The target, a prevent-host-death family protein from Methylobacteriaceae (possibly a single domain of it), has the sequence: MSFRDLPTLVTRREEAVTLLEAIATGVDEAELAPFLTALMTYEAEQAAAIMRGSGNEMSVRVQLGALLAEAGLVTQDEVFAALEARHALGRGEAA

The starting design, a 90-residue minibinder, has the sequence: SKIFTAELDLKNETSYSRAELIVDGEIYYVNVWSRLRDGKLSIIFEDPFGNMHKVDLDIKGASLEEIKEKVIEAIKEIYPGVEVELKLIN

The two are predicted to dock like this:
Amino acid sequence: MSFRDLPTLVTRREEAVTLLEAIATGVDEAELAPFLTALMTYEAEQAAAIMRGSGNEMSVRVQLGALLAEAGLVTQDEVFAALEARHALGRGEAA
Amino acid sequence: SKIFTAELDLKNETSYSRAELIVDGEIYYVNVWSRLRDGKLSIIFEDPFGNMHKVDLDIKGASLEEIKEKVIEAIKEIYPGVEVELKLIN
């Protein structure tokens, strides 16, 4: 299933796993941003602490991973694995 | 002047923490993930400059204080001249 088939507000584990796979495979942050915006709006209290000091560029993928795990839809290990895979892609691109 | 402030939770195999990188008095929040597995502590985070960092530390047989020193050293390699305020929770 493609992340492009997901509802913008992700509320199910299967949907959250699909978003982590999109992060892991390097999907552009502009395509991920609507999912982050929806979660931040729905989870406003939890998102506020993460957005404190909003004058810097916090990555969409990192914030999305944090909120998906905070929502209880994925585990922290699943987020770690997705970010690890994404980091490995960046290393290859830099080379 | 740079200060990196973090609390890392080592009670669980994989943990999420919020850290702070303070540059000339401005606070930047950093999302940090750590994984302790098979005598290795791995830390992954993206800094406010857009760089992803992954640190892998061999901590087999290390005391809590030795682990703390290894993490501090790794952060100082990423940010030369940074002061590190680190607390480990076990």

The site is largely helical. Target residues Val62, Ala66, Val79, Phe80 and Leu83 form a hydrophobic patch, bordered by the acidic Asp77 and Glu84 and by a loop that includes Arg52, Met58 and Ser59. The binder meets this surface mainly with its β-strands. All structures and binding outcomes described here are computed, not measured. Each mutant is built from and compared with the running best, initially the starting design.

The first mutant combines R37K, I44L and K54A. Binder Arg37 and Lys54 form salt bridges with target Asp77 and Glu84, respectively, while Ile44 lies against target Phe80, Leu83, Glu84 and His87. The set is predicted to weaken binding greatly, and no reliable complex emerges. Alanine cannot keep a salt bridge, but the two conservative changes may also contribute.

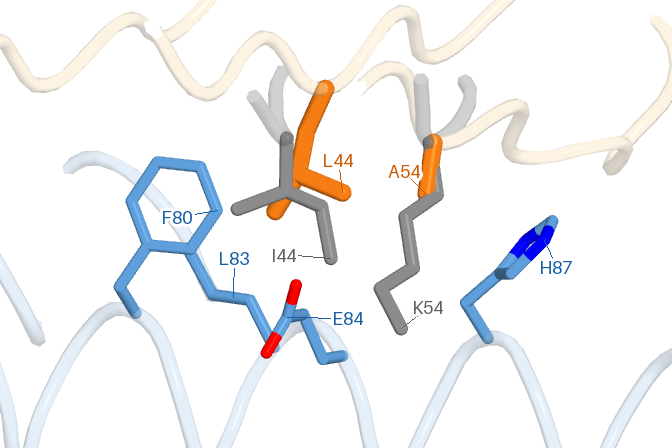
I44L and K54A near target Phe80, Leu83, Glu84 and His87, with old side chains gray, new ones orange and target residues blue. Dashes in these pictures mark polar contacts in a single prediction; only those that persist from model to model count as bonds in the text.

The second mutant carries E13Q, Y16K and H53S. Binder Tyr16 rests on target Ala66 and Gln76, His53 grazes target His87, and the loop residue Glu13 has no steady partner. Predicted binding is much weaker. With no dependable model of the complex, the loss cannot be assigned to any one mutation.

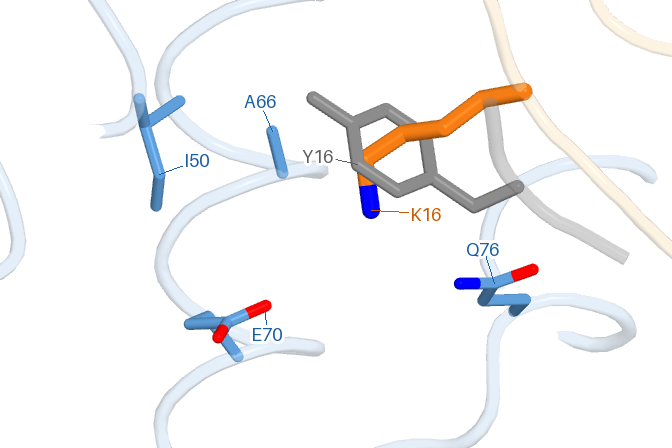
Y16K beside target Ile50, Ala66, Glu70 and Gln76.

Y29L, R37H and E46Q alter three binder strands. Tyr29 contacts target Arg52 and Gly53, Arg37 pairs with target Asp77, and Glu46 hydrogen-bonds to target Ser59 and pairs with target Arg61. Together they are predicted to weaken binding sharply. The binder's placement becomes uncertain, plausibly because glutamine and a mostly neutral histidine give up both charge pairs.

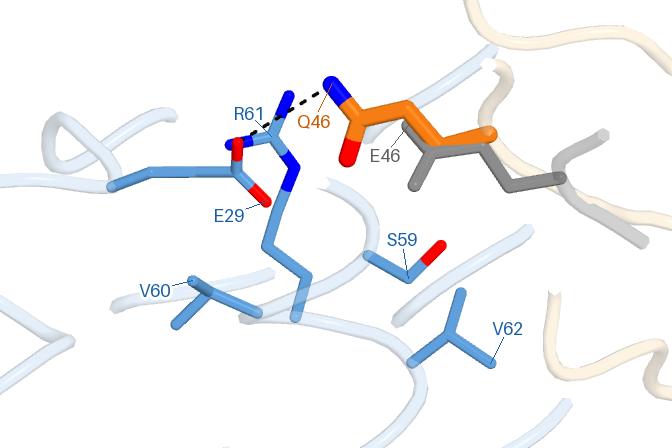
E46Q with target Ser59, Arg61 and Val62.

In the next mutant, Y16W enlarges the ring lying on target Ala66 and Gln76, while R37N and K54N replace the partners of target Asp77 and Glu84. A large weakening of binding is predicted, without a trustworthy bound arrangement. Asparagine is short and neutral, so it probably serves the target's acidic residues poorly.

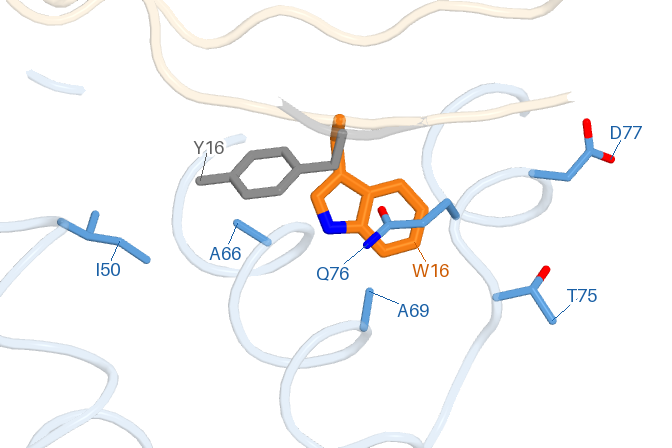
Y16W, overlaid on the earlier design's pose, near target Ile50, Ala66 and Gln76.

T14K, W33V and E46W reach the middle and edges of the site. Binder Trp33 spans the hydrophobic patch and hydrogen-bonds to target Gln76, whereas Thr14 bonds to target Asp77 and Glu46 to target Ser59. Binding is predicted to weaken severely. No convincing complex is found; valine likely leaves much of the patch uncovered, and tryptophan cannot reproduce a carboxylate's interactions.

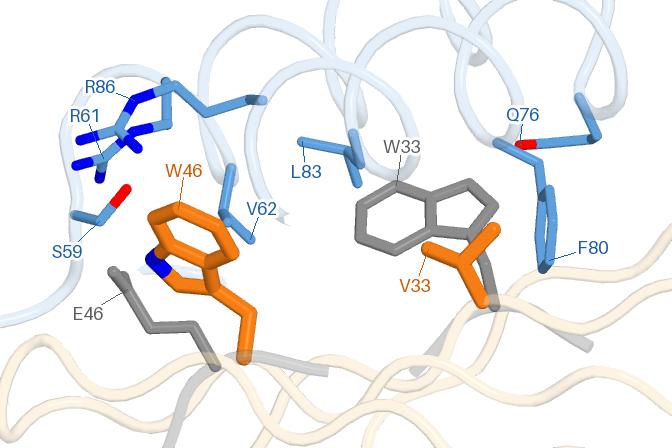
W33V and E46W, overlaid on the earlier design's pose, among target Ser59, Arg61, Val62, Phe80 and Leu83.

Y28L, N31P and H53S replace binder Tyr28, which lies against target Asn56, the loop residue Asn31, which meets target Val62, and His53, at the fringe of target His87. This mutant is predicted to strengthen binding and becomes the running best, with all three mutations carried forward. Pro31 now contacts target Met58 as well as Val62, while Leu28 only brushes target Glu57 and Ser53 stays marginal. Elsewhere, binder Tyr16 loses its contact with target Gln76, and Arg35 its salt bridge to target Asp77. Proline's compact, nonpolar ring may suit its hydrophobic neighbours and stiffen the loop, although its effect is not isolated.

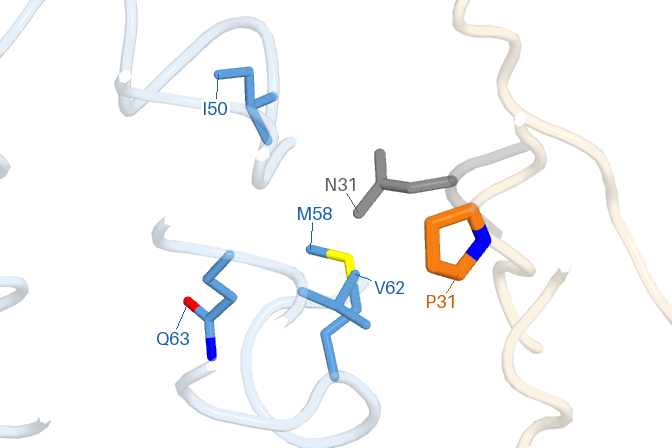
N31P beside target Ile50, Met58, Val62 and Gln63.

On this background, R18M, P31F and S53T revisit two of those positions and replace binder Arg18, which hydrogen-bonds to the backbone of target Ala49, Ile50 and Arg52 despite the nearby positive charge of that arginine. The prediction is far weaker binding. Met18 touches target Met58 but makes none of those bonds. Phe31 extends to target Ala66, while binder Trp33 loses its contact with target Val62 and its hydrogen bond to target Gln76. The larger ring may crowd the tryptophan, compounding the loss of the backbone bonds.

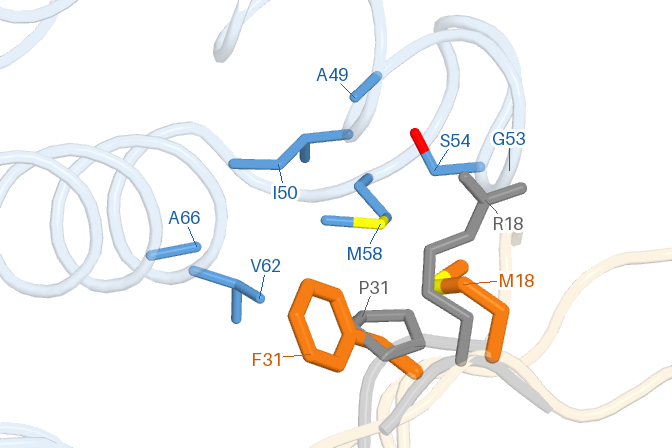
R18M and P31F with target Ala49, Ile50, Met58, Val62 and Ala66.

R18Q changes the same backbone-bonding arginine, alongside L28P and S34E at positions that skim target Glu57 and Phe80. Predicted binding is essentially unchanged, and the running best is retained. Gln18 hydrogen-bonds to target Arg52 and lies against it, Pro28 has no steady contact, and Glu34 remains peripheral. Glutamine may offset the lost backbone bonds by relieving charge repulsion.

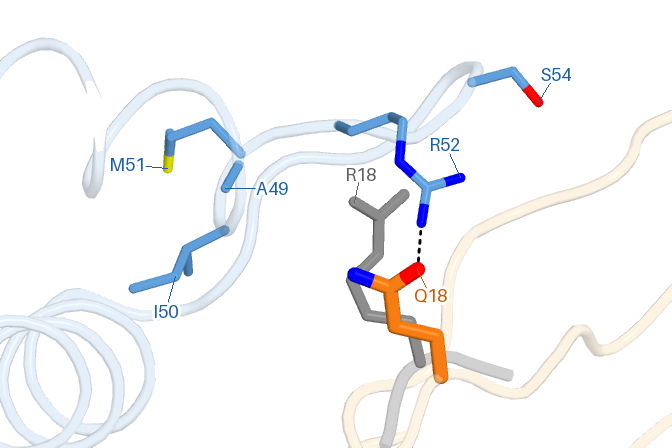
R18Q near target Ala49, Ile50 and Arg52.

W33E, R35V and M52A act around the hydrophobic patch, which binder Trp33 covers. Arg35 lies on target Phe80 and pairs with target Glu84, and Met52 contacts target Leu83. These mutations are predicted to weaken binding drastically, leaving the binding mode unresolved. All three remove side-chain bulk, and Glu33 would probably bury a charge against nonpolar residues.

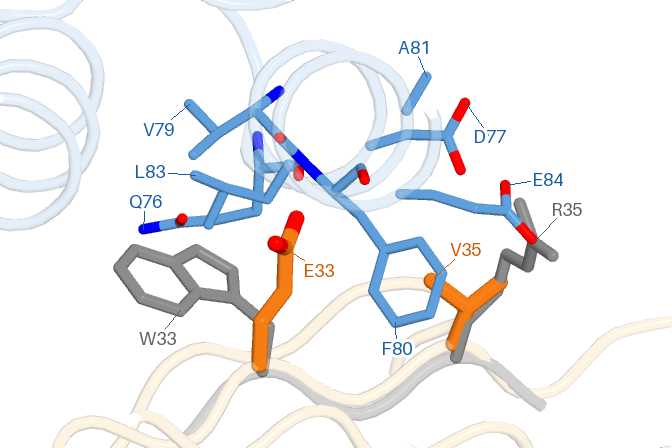
W33E and R35V, overlaid on the earlier design's pose, with target Asp77, Phe80, Leu83 and Glu84.

Another mutant keeps an aromatic ring over the patch through W33Y and adds I22K and P48A. Binder Ile22 has no regular target contact, and Pro48 only just reaches target Glu57. Binding is expected to be much weaker, and the complex cannot be modelled with confidence. Tyrosine may be too small to replace the indole, though the other mutations could disturb the binder's own fold.

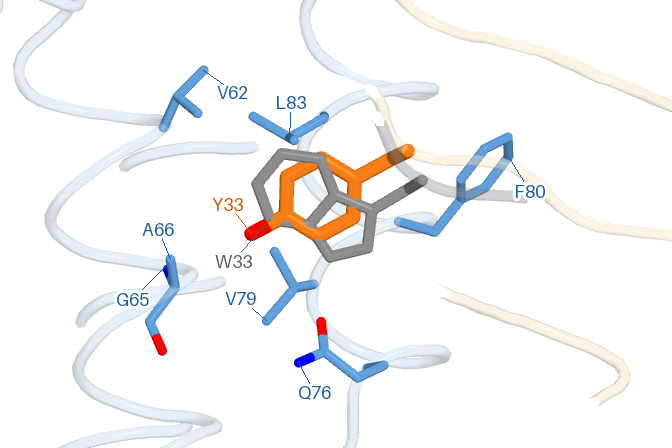
W33Y among target Val62, Ala66, Gln76, Val79, Phe80 and Leu83.

Y16L, P31Y and W33F alter, respectively, a contact with target Ala66, the proline on target Met58 and Val62, and the central tryptophan. The combination is predicted to weaken binding greatly and yields no settled complex. Phenylalanine lacks the indole's breadth and hydrogen-bond donor, and Tyr31 may be too bulky, as suspected for Phe31.

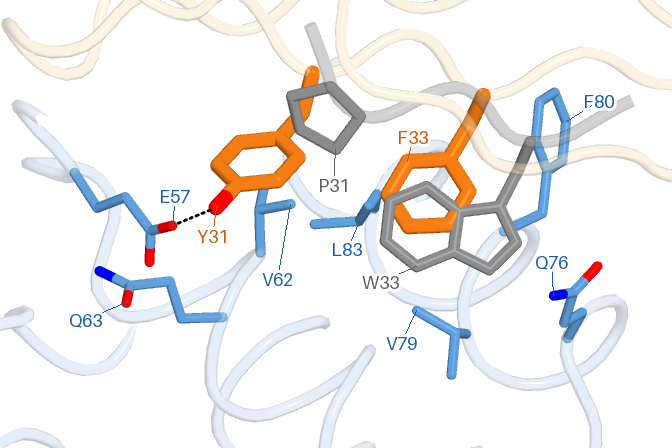
W33F and P31Y near target Val62, Gln76, Phe80 and Leu83.

With S42P, E46L and P48V, the binder exchanges a serine on target Phe80, the glutamate bonded to the side chain and backbone of target Ser59, and a loop proline near target Glu57. Predicted binding falls steeply, and no reliable placement is obtained. Leucine cannot make the glutamate's hydrogen bonds, and proline within a strand may distort the sheet.

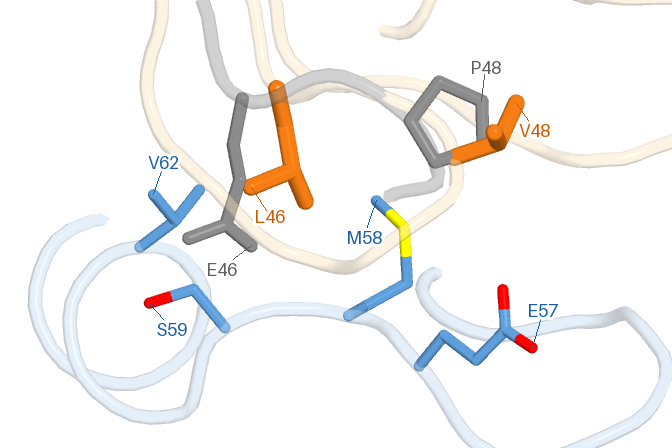
E46L and P48V beside target Glu57, Met58, Ser59 and Val62.

S34L, I44N and D47R follow. Binder Ile44 sits against target Phe80, Leu83, Glu84 and His87, whereas Ser34 makes only glancing contact and Asp47 none that persists. The mutant is predicted to weaken binding substantially. Its bound geometry is uncertain, but a polar asparagine would presumably be a poor match for the nonpolar surface that isoleucine covers.

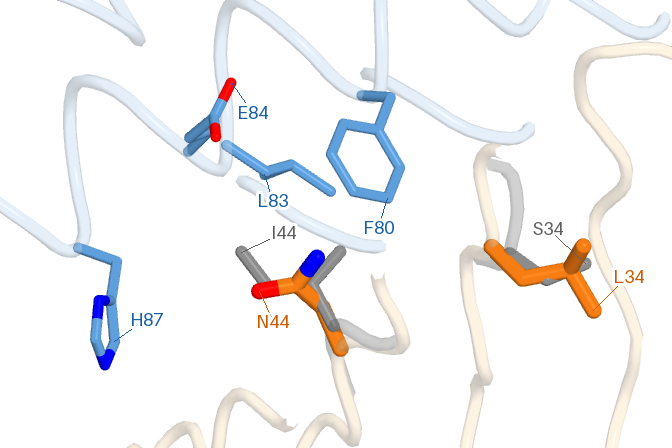
I44N and S34L, overlaid on the earlier design's pose, with target Phe80, Leu83, Glu84 and His87.

Y16Q, R18H and R37Y replace the tyrosine on target Ala66 and the arginines that engage the target backbone and target Asp77. Much weaker binding is predicted. Gln16 and His18 hardly reach the target, and Tyr37 makes no lasting contact. Binder Arg35 regains its bridge to target Asp77 and Met52 picks up target His87, but these gains apparently cannot make up for the lost interactions.

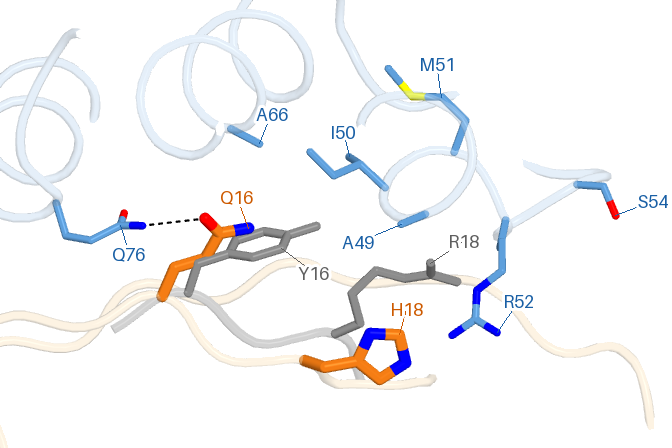
R18H and Y16Q near target Ala49, Ile50, Arg52, Ala66 and Gln76.

E46L is then combined with Y29Q and M52R. In the running best, Glu46 bonds to target Ser59, Tyr29 lies along target Gly53 and Ser54, and Met52 covers target Leu83. Binding is predicted to weaken by a wide margin, with no credible complex. Losing the serine hydrogen bonds is a plausible cause, as is placing a charge beside the target leucine.

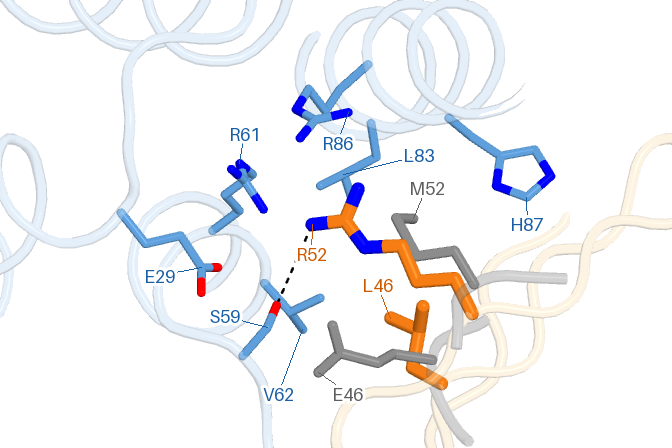
E46L and M52R with target Ser59, Val62, Leu83, Arg86 and His87.

L28H, W33F and K54L change a marginal contact with target Glu57, the tryptophan on the patch, and the lysine paired with target Glu84. They are predicted to weaken binding heavily, and the binder finds no well-defined position. A smaller ring and a missing salt bridge could each contribute.

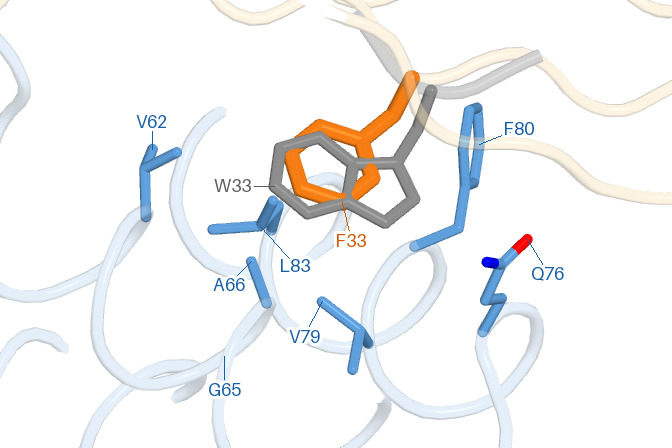
W33F among target Val62, Ala66, Gln76, Val79, Phe80 and Leu83.

Y16K, S17G and E73K replace the tyrosine on target Ala66 and two binder residues without steady target contacts, one in a loop and one in the helix. The mutant is predicted to strengthen binding, and all three mutations are kept. Lys16 only grazes target Ala66 and Gln76. Binder Arg35 recovers its bridge to target Asp77, while Arg18 loses its bond to target Ile50 and Ile44 its contact with target His87. These contacts do not clearly explain the gain, though added positive charge or a more permissive loop may help. Since Y16K and H53S both appear here, the second mutant's predicted loss probably reflects E13Q or the different background.

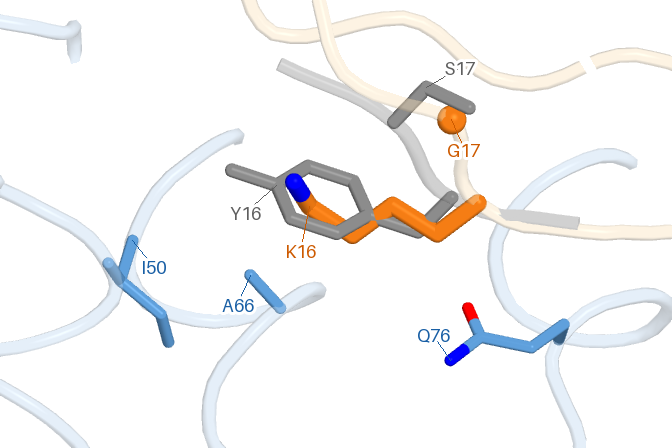
Y16K and S17G near target Ile50, Ala66 and Gln76.

This mutant is the best design overall. It carries Y16K, S17G, Y28L, N31P, H53S and E73K, is predicted to bind far more strongly than the start, and has a confidently modelled interface. Its sequence is: SKIFTAELDLKNETSKGRAELIVDGEILYVPVWSRLRDGKLSIIFEDPFGNMSKVDLDIKGASLEEIKEKVIKAIKEIYPGVEVELKLIN

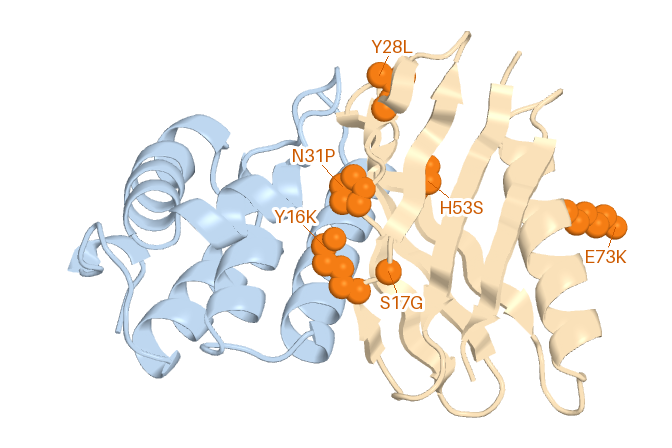
The final complex, with the target pale blue, the binder pale orange and side chains that differ from the start as orange spheres.

The predictions favor a hydrophobic centre with polar anchors around it. Binder Trp33 covers the patch and bonds to target Gln76, supported by nonpolar Ile44 and Met52 near target Leu83 and a compact Pro31 on target Met58 and Val62. Long, basic side chains at binder positions 35, 37 and 54 meet target Asp77 and Glu84, while Thr14 hydrogen-bonds to target Asp77 and Glu46 to target Ser59. Binder position 18 accepts arginine or glutamine, and positions 16 and 28 need not be aromatic.

The same predictions argue against shrinking binder Trp33, even to another aromatic, replacing Glu46 or Ile44, putting a large ring at position 31, or removing the basic residues that face the target's acids. Because the mutations come in groups, these preferences are inferences, best supported where varied replacements accompany the same predicted loss, as at binder Trp33, Arg37, Glu46 and Lys54.